# Mutating a minibinder against a Halorientalis HTH domain-containing protein

The target was an HTH domain-containing protein from Halorientalis.

Target sequence: MTETTGRRLELYLRDETRGRSGEQQTAVRGRVVDLAATPLVNAVETYDWPRKIAIDGTGPTDDRAREAFNAFSRWARERDARIYPAFGTRDCFDRDTGEQYTALVLPVMALAVYENDVLEAVYPHRDGERVVTVFDGLADIETDGRSTPDDEDRRPVPAG

Starting binder sequence: MSIEEFIKEYSQYLSQVEDIEEFQKAFIKFLKELAKIVKNNEKLRKLVEEVYVEASSAGFTYDLEDFRDEFDDFVQIFLNQQ

Modelled complex:
Amino acid sequence: MTETTGRRLELYLRDETRGRSGEQQTAVRGRVVDLAATPLVNAVETYDWPRKIAIDGTGPTDDRAREAFNAFSRWARERDARIYPAFGTRDCFDRDTGEQYTALVLPVMALAVYENDVLEAVYPHRDGERVVTVFDGLADIETDGRSTPDDEDRRPVPAG
Amino acid sequence: MSIEEFIKEYSQYLSQVEDIEEFQKAFIKFLKELAKIVKNNEKLRKLVEEVYVEASSAGFTYDLEDFRDEFDDFVQIFLNQQ
């Protein structure tokens, strides 16, 4: 029987981001690195992606983004969550060709949390009308580190 | 005022907007007014409505350049289908 892999994070960051969004990316990258140095997170992969990719685009970056979108869409459907509008398709215009095309729009930041190779959470997402951000996801993971079995002993938990 | 003059006026205004919330509000207002102008053209009305839903939903996930990119694409597509 193979050992489970535990918690693995995939962090997606948009290329060439400036200003406040870029500062947020730097902060998130630092928090993920810190988590990877603890037992809370066993592995981290970080990927860059552009603002958008043509739906029928090719190449490693486009393929990875499309695969991520498909996996995240399945996750959202199973959880009655929405990843729109952070991820979505829209009609775009190619100024070089004069043609309309459909693109997959990608967020400034996205975080996927795998537990034992099962996709357990995607950020950002909407839970009803509430937006659950990458920062919210990181905070949840960090909070798990503060809740130890000894902290649970403070409460009366029946033996049976 | 013609549809093209309406679009030009809004484009000039939006090019000066640096605040994300102000941009989104103005873009949504633009789409609402445009929907009234094209109410009798089902193809254009559906196009405007689709973009309205996207722009209205985009709050915490778009930066300013995302809104600008969407506005610019929409304008070109709209004018080409007119």

All structures and outcomes below were computed by a predictive model, and none was measured in the laboratory.

## Design 1: D73V and Q81H

The starting binder, the first working design, received D73V and Q81H in helix 4. D73 had formed salt bridges with target K52 and R90, packed against C92 and hydrogen-bonded to the F93 backbone, while Q81 had only grazed target Q100.

The pair was predicted to be severely damaging, and the model could no longer place the binder reliably. Valine can make none of the aspartate's polar interactions, so D73V was the likelier cause, although it was not tested alone.

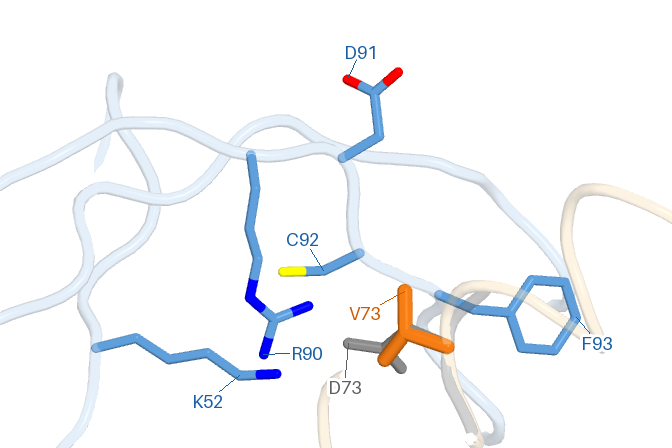
D73V, laid onto the earlier pose near target K52, R90, C92 and F93, with the old side chain in gray, the new one in orange and target residues in blue. Dashes in these pictures mark polar contacts in a single prediction; the discussion ignores those that don't recur across predictions.

## Design 2: D69N and Q76M

D69N and Q76M also fell in helix 4. D69 had rested against target R51 and formed salt bridges with K52 and R90, and Q76 had lain against target F93.

This design was inferior by the score. M76 still met F93, while N69 exchanged both salt bridges for hydrogen bonds. Losing a negative charge between two basic side chains probably cost more than methionine could repay.

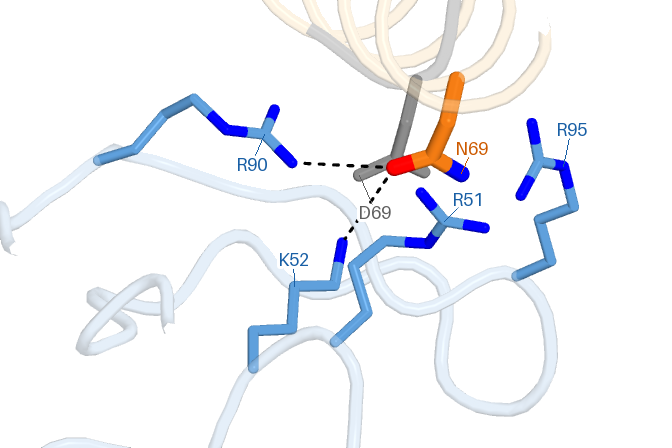
D69N beside target R51, K52 and R90.

## Design 3: Q76G

Q76G alone removed the binder side chain that had packed against target F93.

The mutation was predicted to be advantageous, and this became the working design. G76 hardly reached F93, but binder N80, one helical turn along, now packed against the ring. Glycine usually destabilizes a helix, but here the space it left may have let helix 4 settle better around F93.

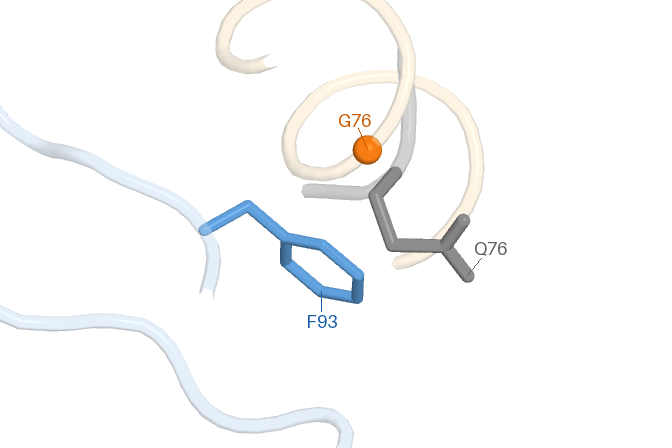
Q76G beside target F93.

## Design 4: D63S

D63S altered the binder loop preceding helix 4, where D63 had formed a salt bridge with target R14 and packed against V108.

By the score, the serine variant was inferior. S63 only brushed target R14 and S21. Binder F60 also lost its contact with target V131, although D69 gained a salt bridge to R51. The loop seemed to rely on the carboxylate to hold it near R14.

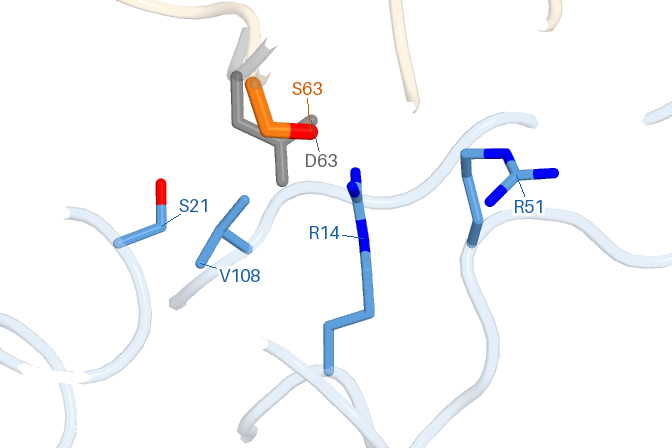
D63S among target R14, S21, R51 and V108.

## Design 5: S57N, E65I and D72E

S57N in helix 3 was combined with E65I and D72E in helix 4. S57 had packed against target P85, E65 had skimmed target R51, and D72 had formed a salt bridge with target R95.

Together they were predicted to be damaging. N57 stayed on P85 and I65 packed against R51, but the longer E72 kept only marginal contact with R95. The salt bridge to R51 passed from binder D66 to D69. Weaker polar contact with R95 may have contributed, but the three effects could not be separated.

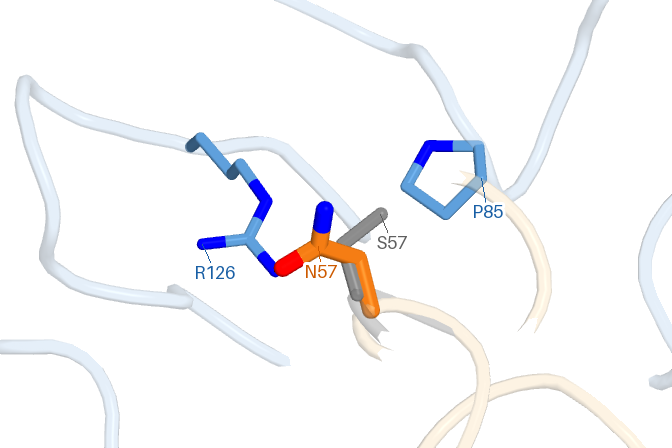
S57N near target P85 and R126.

## Design 6: E65Y and G76A

E65Y and G76A changed two binder residues at the margins of the contact: E65 had just reached target R51, and G76 had just reached F93.

The result was far inferior by the score, with no dependable model of the complex. The sparse earlier contacts did not explain so large a loss. Tyrosine removed a charge near R51 and alanine added bulk near F93, and either could have mattered.

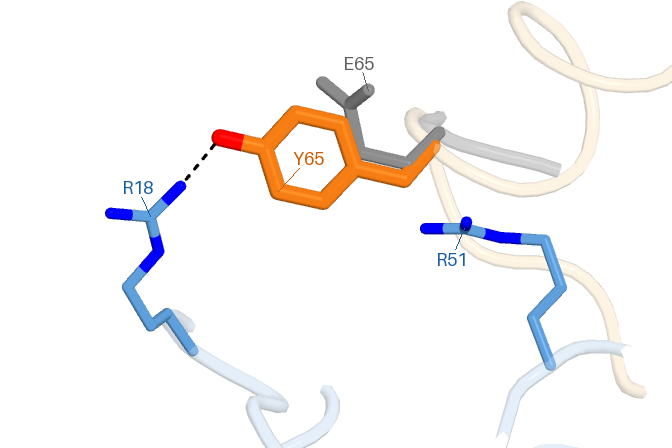
E65Y near target R18 and R51.

## Design 7: D66E

D66E lengthened a helix 4 side chain by one methylene group while keeping its charge. D66 had formed salt bridges with both R14 and R51 of the target.

This conservative mutation was predicted to be highly damaging. E66 packed against R14 and kept that salt bridge but lost the one to R51. New contacts from binder F60 to target T133 and from binder Q81 to target Q100 did not compensate. The site evidently depended on the carboxylate's position as well as its charge.

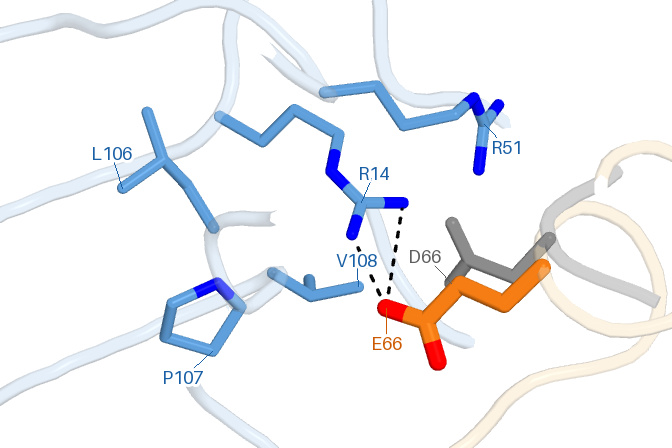
D66E with target R14, R51 and V108.

## Design 8: D63W and D66Y

D63W and D66Y replaced two binder aspartates with aromatic residues. Both aspartates had paired with target R14; D63 had also touched V108, and D66 had also paired with R51.

The score rated this design greatly inferior, and its binding orientation was uncertain. Aromatic rings can stack on arginine, but these probably crowded the site while leaving R14 without either acidic partner.

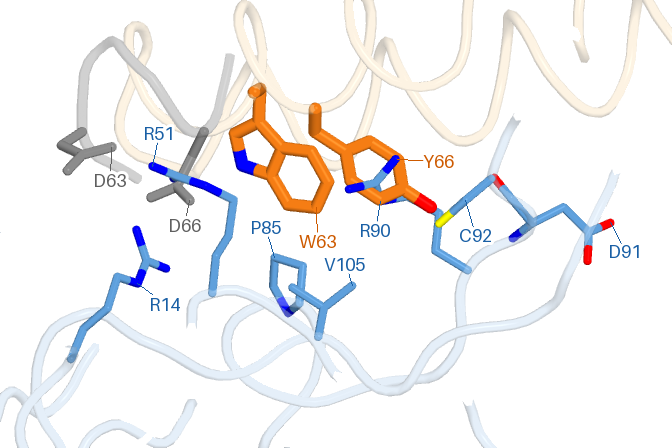
D63W and D66Y, laid onto the earlier pose near target R14, R51, P85 and R90.

## Design 9: D66Y, D72Q and I77H

D66Y, D72Q and I77H spanned much of helix 4. D66 had paired with target R14 and R51, D72 had paired with R95, and I77 had nestled against target D91, C92, F93 and Q100.

Heavy damage was predicted, and no trustworthy complex emerged. Two negative charges had gone and a hydrophobic side chain had become polar. D66Y, shared with design 8, was a reasonable suspect, though never isolated.

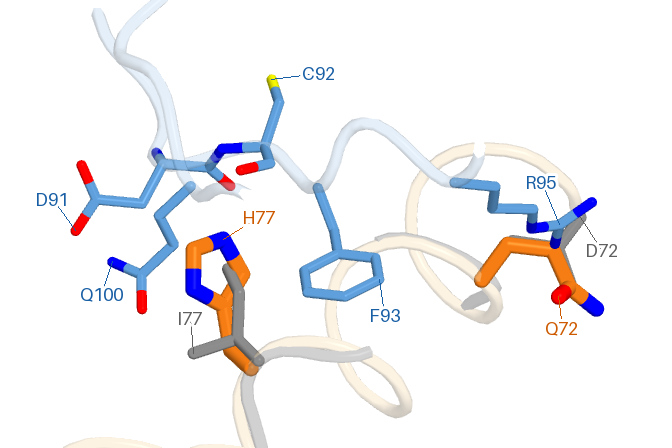
I77H and D72Q, laid onto the earlier pose near target C92, F93, R95 and Q100.

## Design 10: D69L

D69L substituted a nonpolar side chain of similar shape for the binder aspartate that had touched target R51 and paired with K52 and R90.

It proved far inferior by the score. L69 still packed against R51, now joined by binder E65, but both salt bridges were gone. Together with D69N, this suggested that the position needed a negative charge.

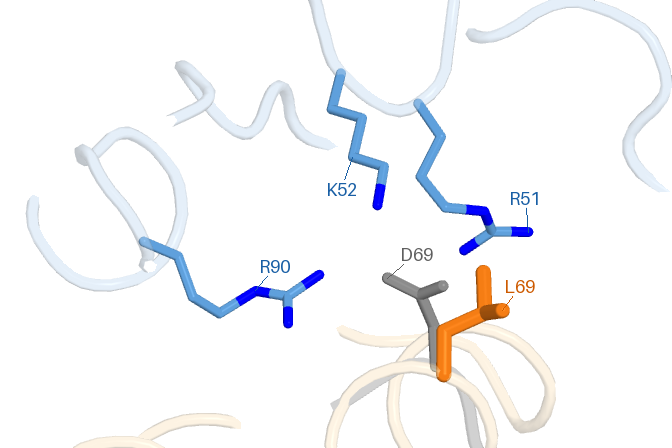
D69L facing target R51, K52 and R90.

## Design 11: S57L and D72S

S57L enlarged the helix 3 residue that had touched target P85, and D72S shortened the helix 4 residue that had formed a salt bridge with target R95.

The combination was superior by the score and became the working design, with Q76G retained. L57 packed against target Y84, P85 and R126, while S72 held R95 through a hydrogen bond. The R51 salt bridge shifted from binder D66 to D69. Leucine's broader nonpolar contact was a plausible source of the gain, but serine may have shared in it.

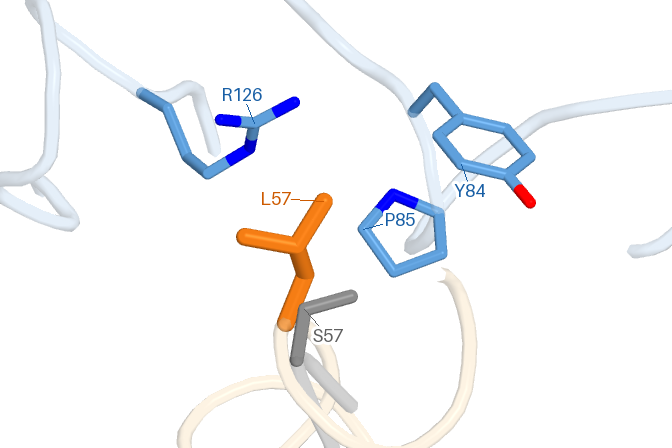
S57L with target Y84, P85 and R126.

## Design 12: A58M

A58M placed a long, flexible side chain in helix 3, where A58 had made only glancing contact with target P85.

The model predicted this mutation to be damaging. M58 found no consistent partner on the target, although binder E54 gained a hydrogen bond to target Y84. The added bulk supplied no packing, and the contacts did not otherwise explain the decline.

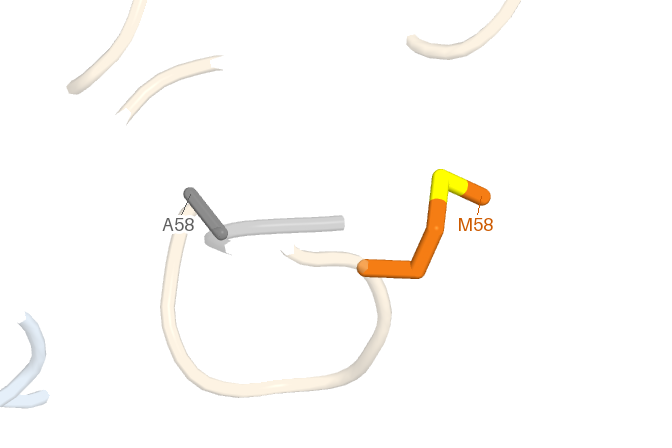
A58M, with the old binder laid onto the new pose and no target residue close enough to draw.

## Design 13: D66P, D69H and G76R

Helix 4 next received D66P, D69H and G76R. In the working design, D66 had paired with target R14, D69 had paired with R51, K52 and R90, and G76 had grazed F93.

These mutations were predicted to be severely damaging, leaving the binder's placement unresolved. Removing two acids and adding an arginine probably made the helix a poor match for this basic surface, and proline may also have distorted it.

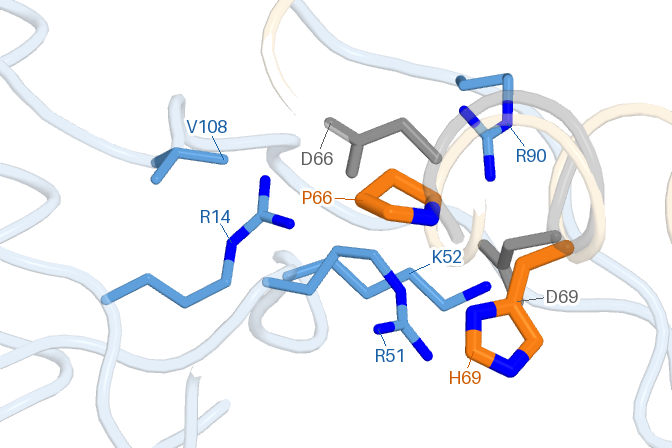
D69H and D66P, laid onto the earlier pose near target R14, R51, K52 and R90.

## Design 14: I37K, E54Q and Y62W

I37K in helix 2 accompanied E54Q in helix 3 and Y62W in the following loop. I37 had made no lasting target contact, E54 had packed against target Y84 and P85, and Y62 had lightly touched target P85 and R90.

The design came out inferior by the score. K37 remained off the interface, Q54 packed against and hydrogen-bonded to Y84, and W62 lay against target V105. Binder D66 regained its salt bridge to R51. These contacts offered no clear explanation; lysine at a formerly hydrophobic position might have disturbed the binder's own fold.

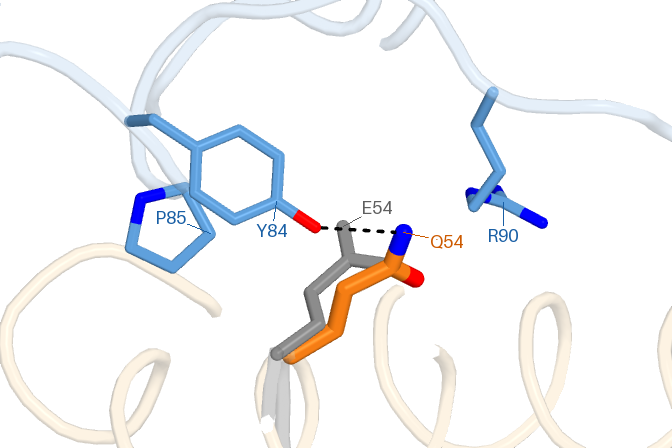
E54Q near target Y84, P85 and R90.

## Design 15: D73E

D73E kept the charge of the binder residue that had paired with target K52 and R90, touched C92 and hydrogen-bonded to the F93 backbone.

The predicted damage was large, and the model gave no reliable arrangement of the two proteins. Engaging two basic side chains and a backbone at once probably required aspartate's shorter reach, in keeping with the loss seen when D73V was present.

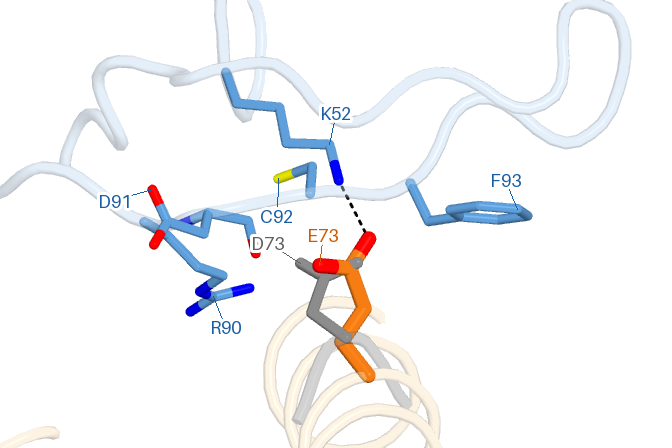
D73E, laid onto the earlier pose near target K52, R90, C92 and F93.

## Design 16: V51N, Y62W and E70A

Here Y62W was combined with V51N in helix 3 and E70A in helix 4. V51 had lacked a regular target contact, Y62 had brushed target P85 and R90, and E70 had packed against R90.

This set was predicted to be advantageous, and all three mutations entered the working design. W62 packed against P85 and hydrogen-bonded to its backbone, A70 scarcely touched R90, and N51 stayed clear of the target. The R51 salt bridge returned from binder D69 to D66. Because W62 had sat differently in design 14, any benefit probably depended on its surroundings, with the smaller A70 perhaps making room.

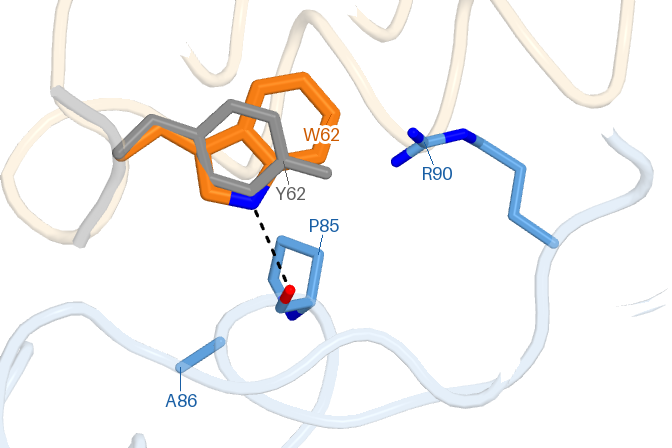
Y62W with target P85, A86 and R90.

## Design 17: E54Q and A58V

E54Q and A58V both lay in helix 3, where E54 had packed against target Y84 and A58 had grazed P85.

The pair was inferior by the score. Q54 and V58 both packed against P85, while binder L57 lost Y84 and W62 left P85 for target V105, giving up its hydrogen bond. New contacts from binder T61 to the target V108 backbone and from D66 to R51 did not offset this. Crowding at P85 may have displaced the tryptophan, although W62 had also lain on V105 in design 14, which shared E54Q.

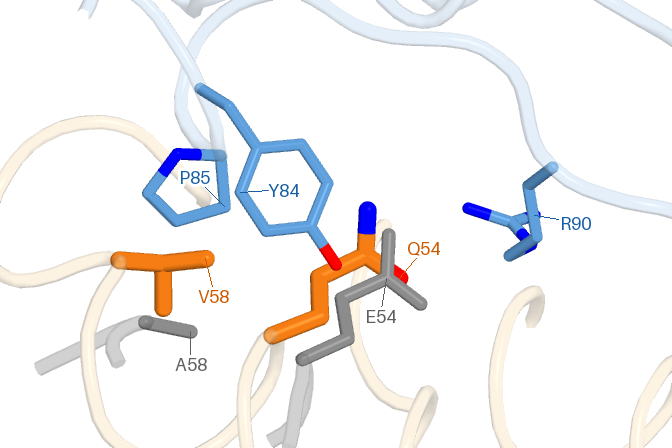
E54Q and A58V near target Y84, P85 and R90.

## What the predictions favored

Design 16 was the best overall. It carried V51N, S57L, Y62W, E70A, D72S and Q76G, gave a confidently predicted interface and was far superior to the starting binder by the score.

Final binder sequence: MSIEEFIKEYSQYLSQVEDIEEFQKAFIKFLKELAKIVKNNEKLRKLVEENYVEASLAGFTWDLEDFRDAFSDFVGIFLNQQ

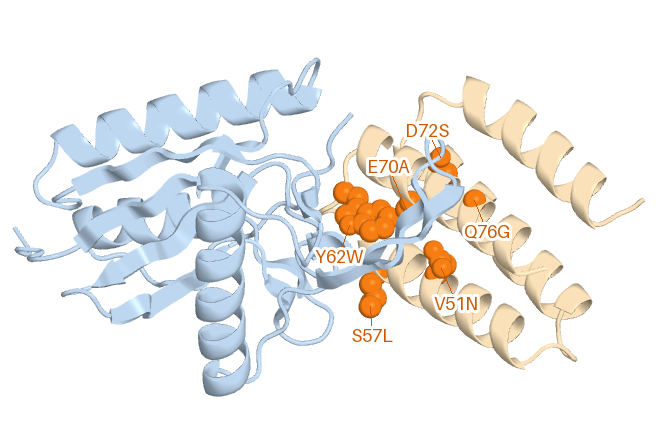
The final complex, with the target in pale blue, the binder in pale orange and side chains that differ from the start as orange spheres.

Above all, the predictions favored four binder aspartates facing the target's basic residues: D63 and D66 at R14 and R51, and D69 and D73 at K52 and R90. Every design that replaced one was predicted to be damaging, even with glutamate at 66 or 73. Charge appeared less necessary at binder position 72, where serine hydrogen-bonded to target R95.

Nonpolar packing flanked this charged center. The predictions favored binder L57 and W62 around target P85, though neither was tested alone, with E54 on target Y84 and F60 on target V131. At the other end, binder I77 lay against target C92 and F93, and glycine at 76 was accompanied by N80 packing on F93.

The changes to avoid, by these predictions, were neutralizing or lengthening the four aspartates and adding bulk at binder position 58. Larger residues at 76 and glutamine at 54 were also suspect, although they appeared only in combination with other mutations.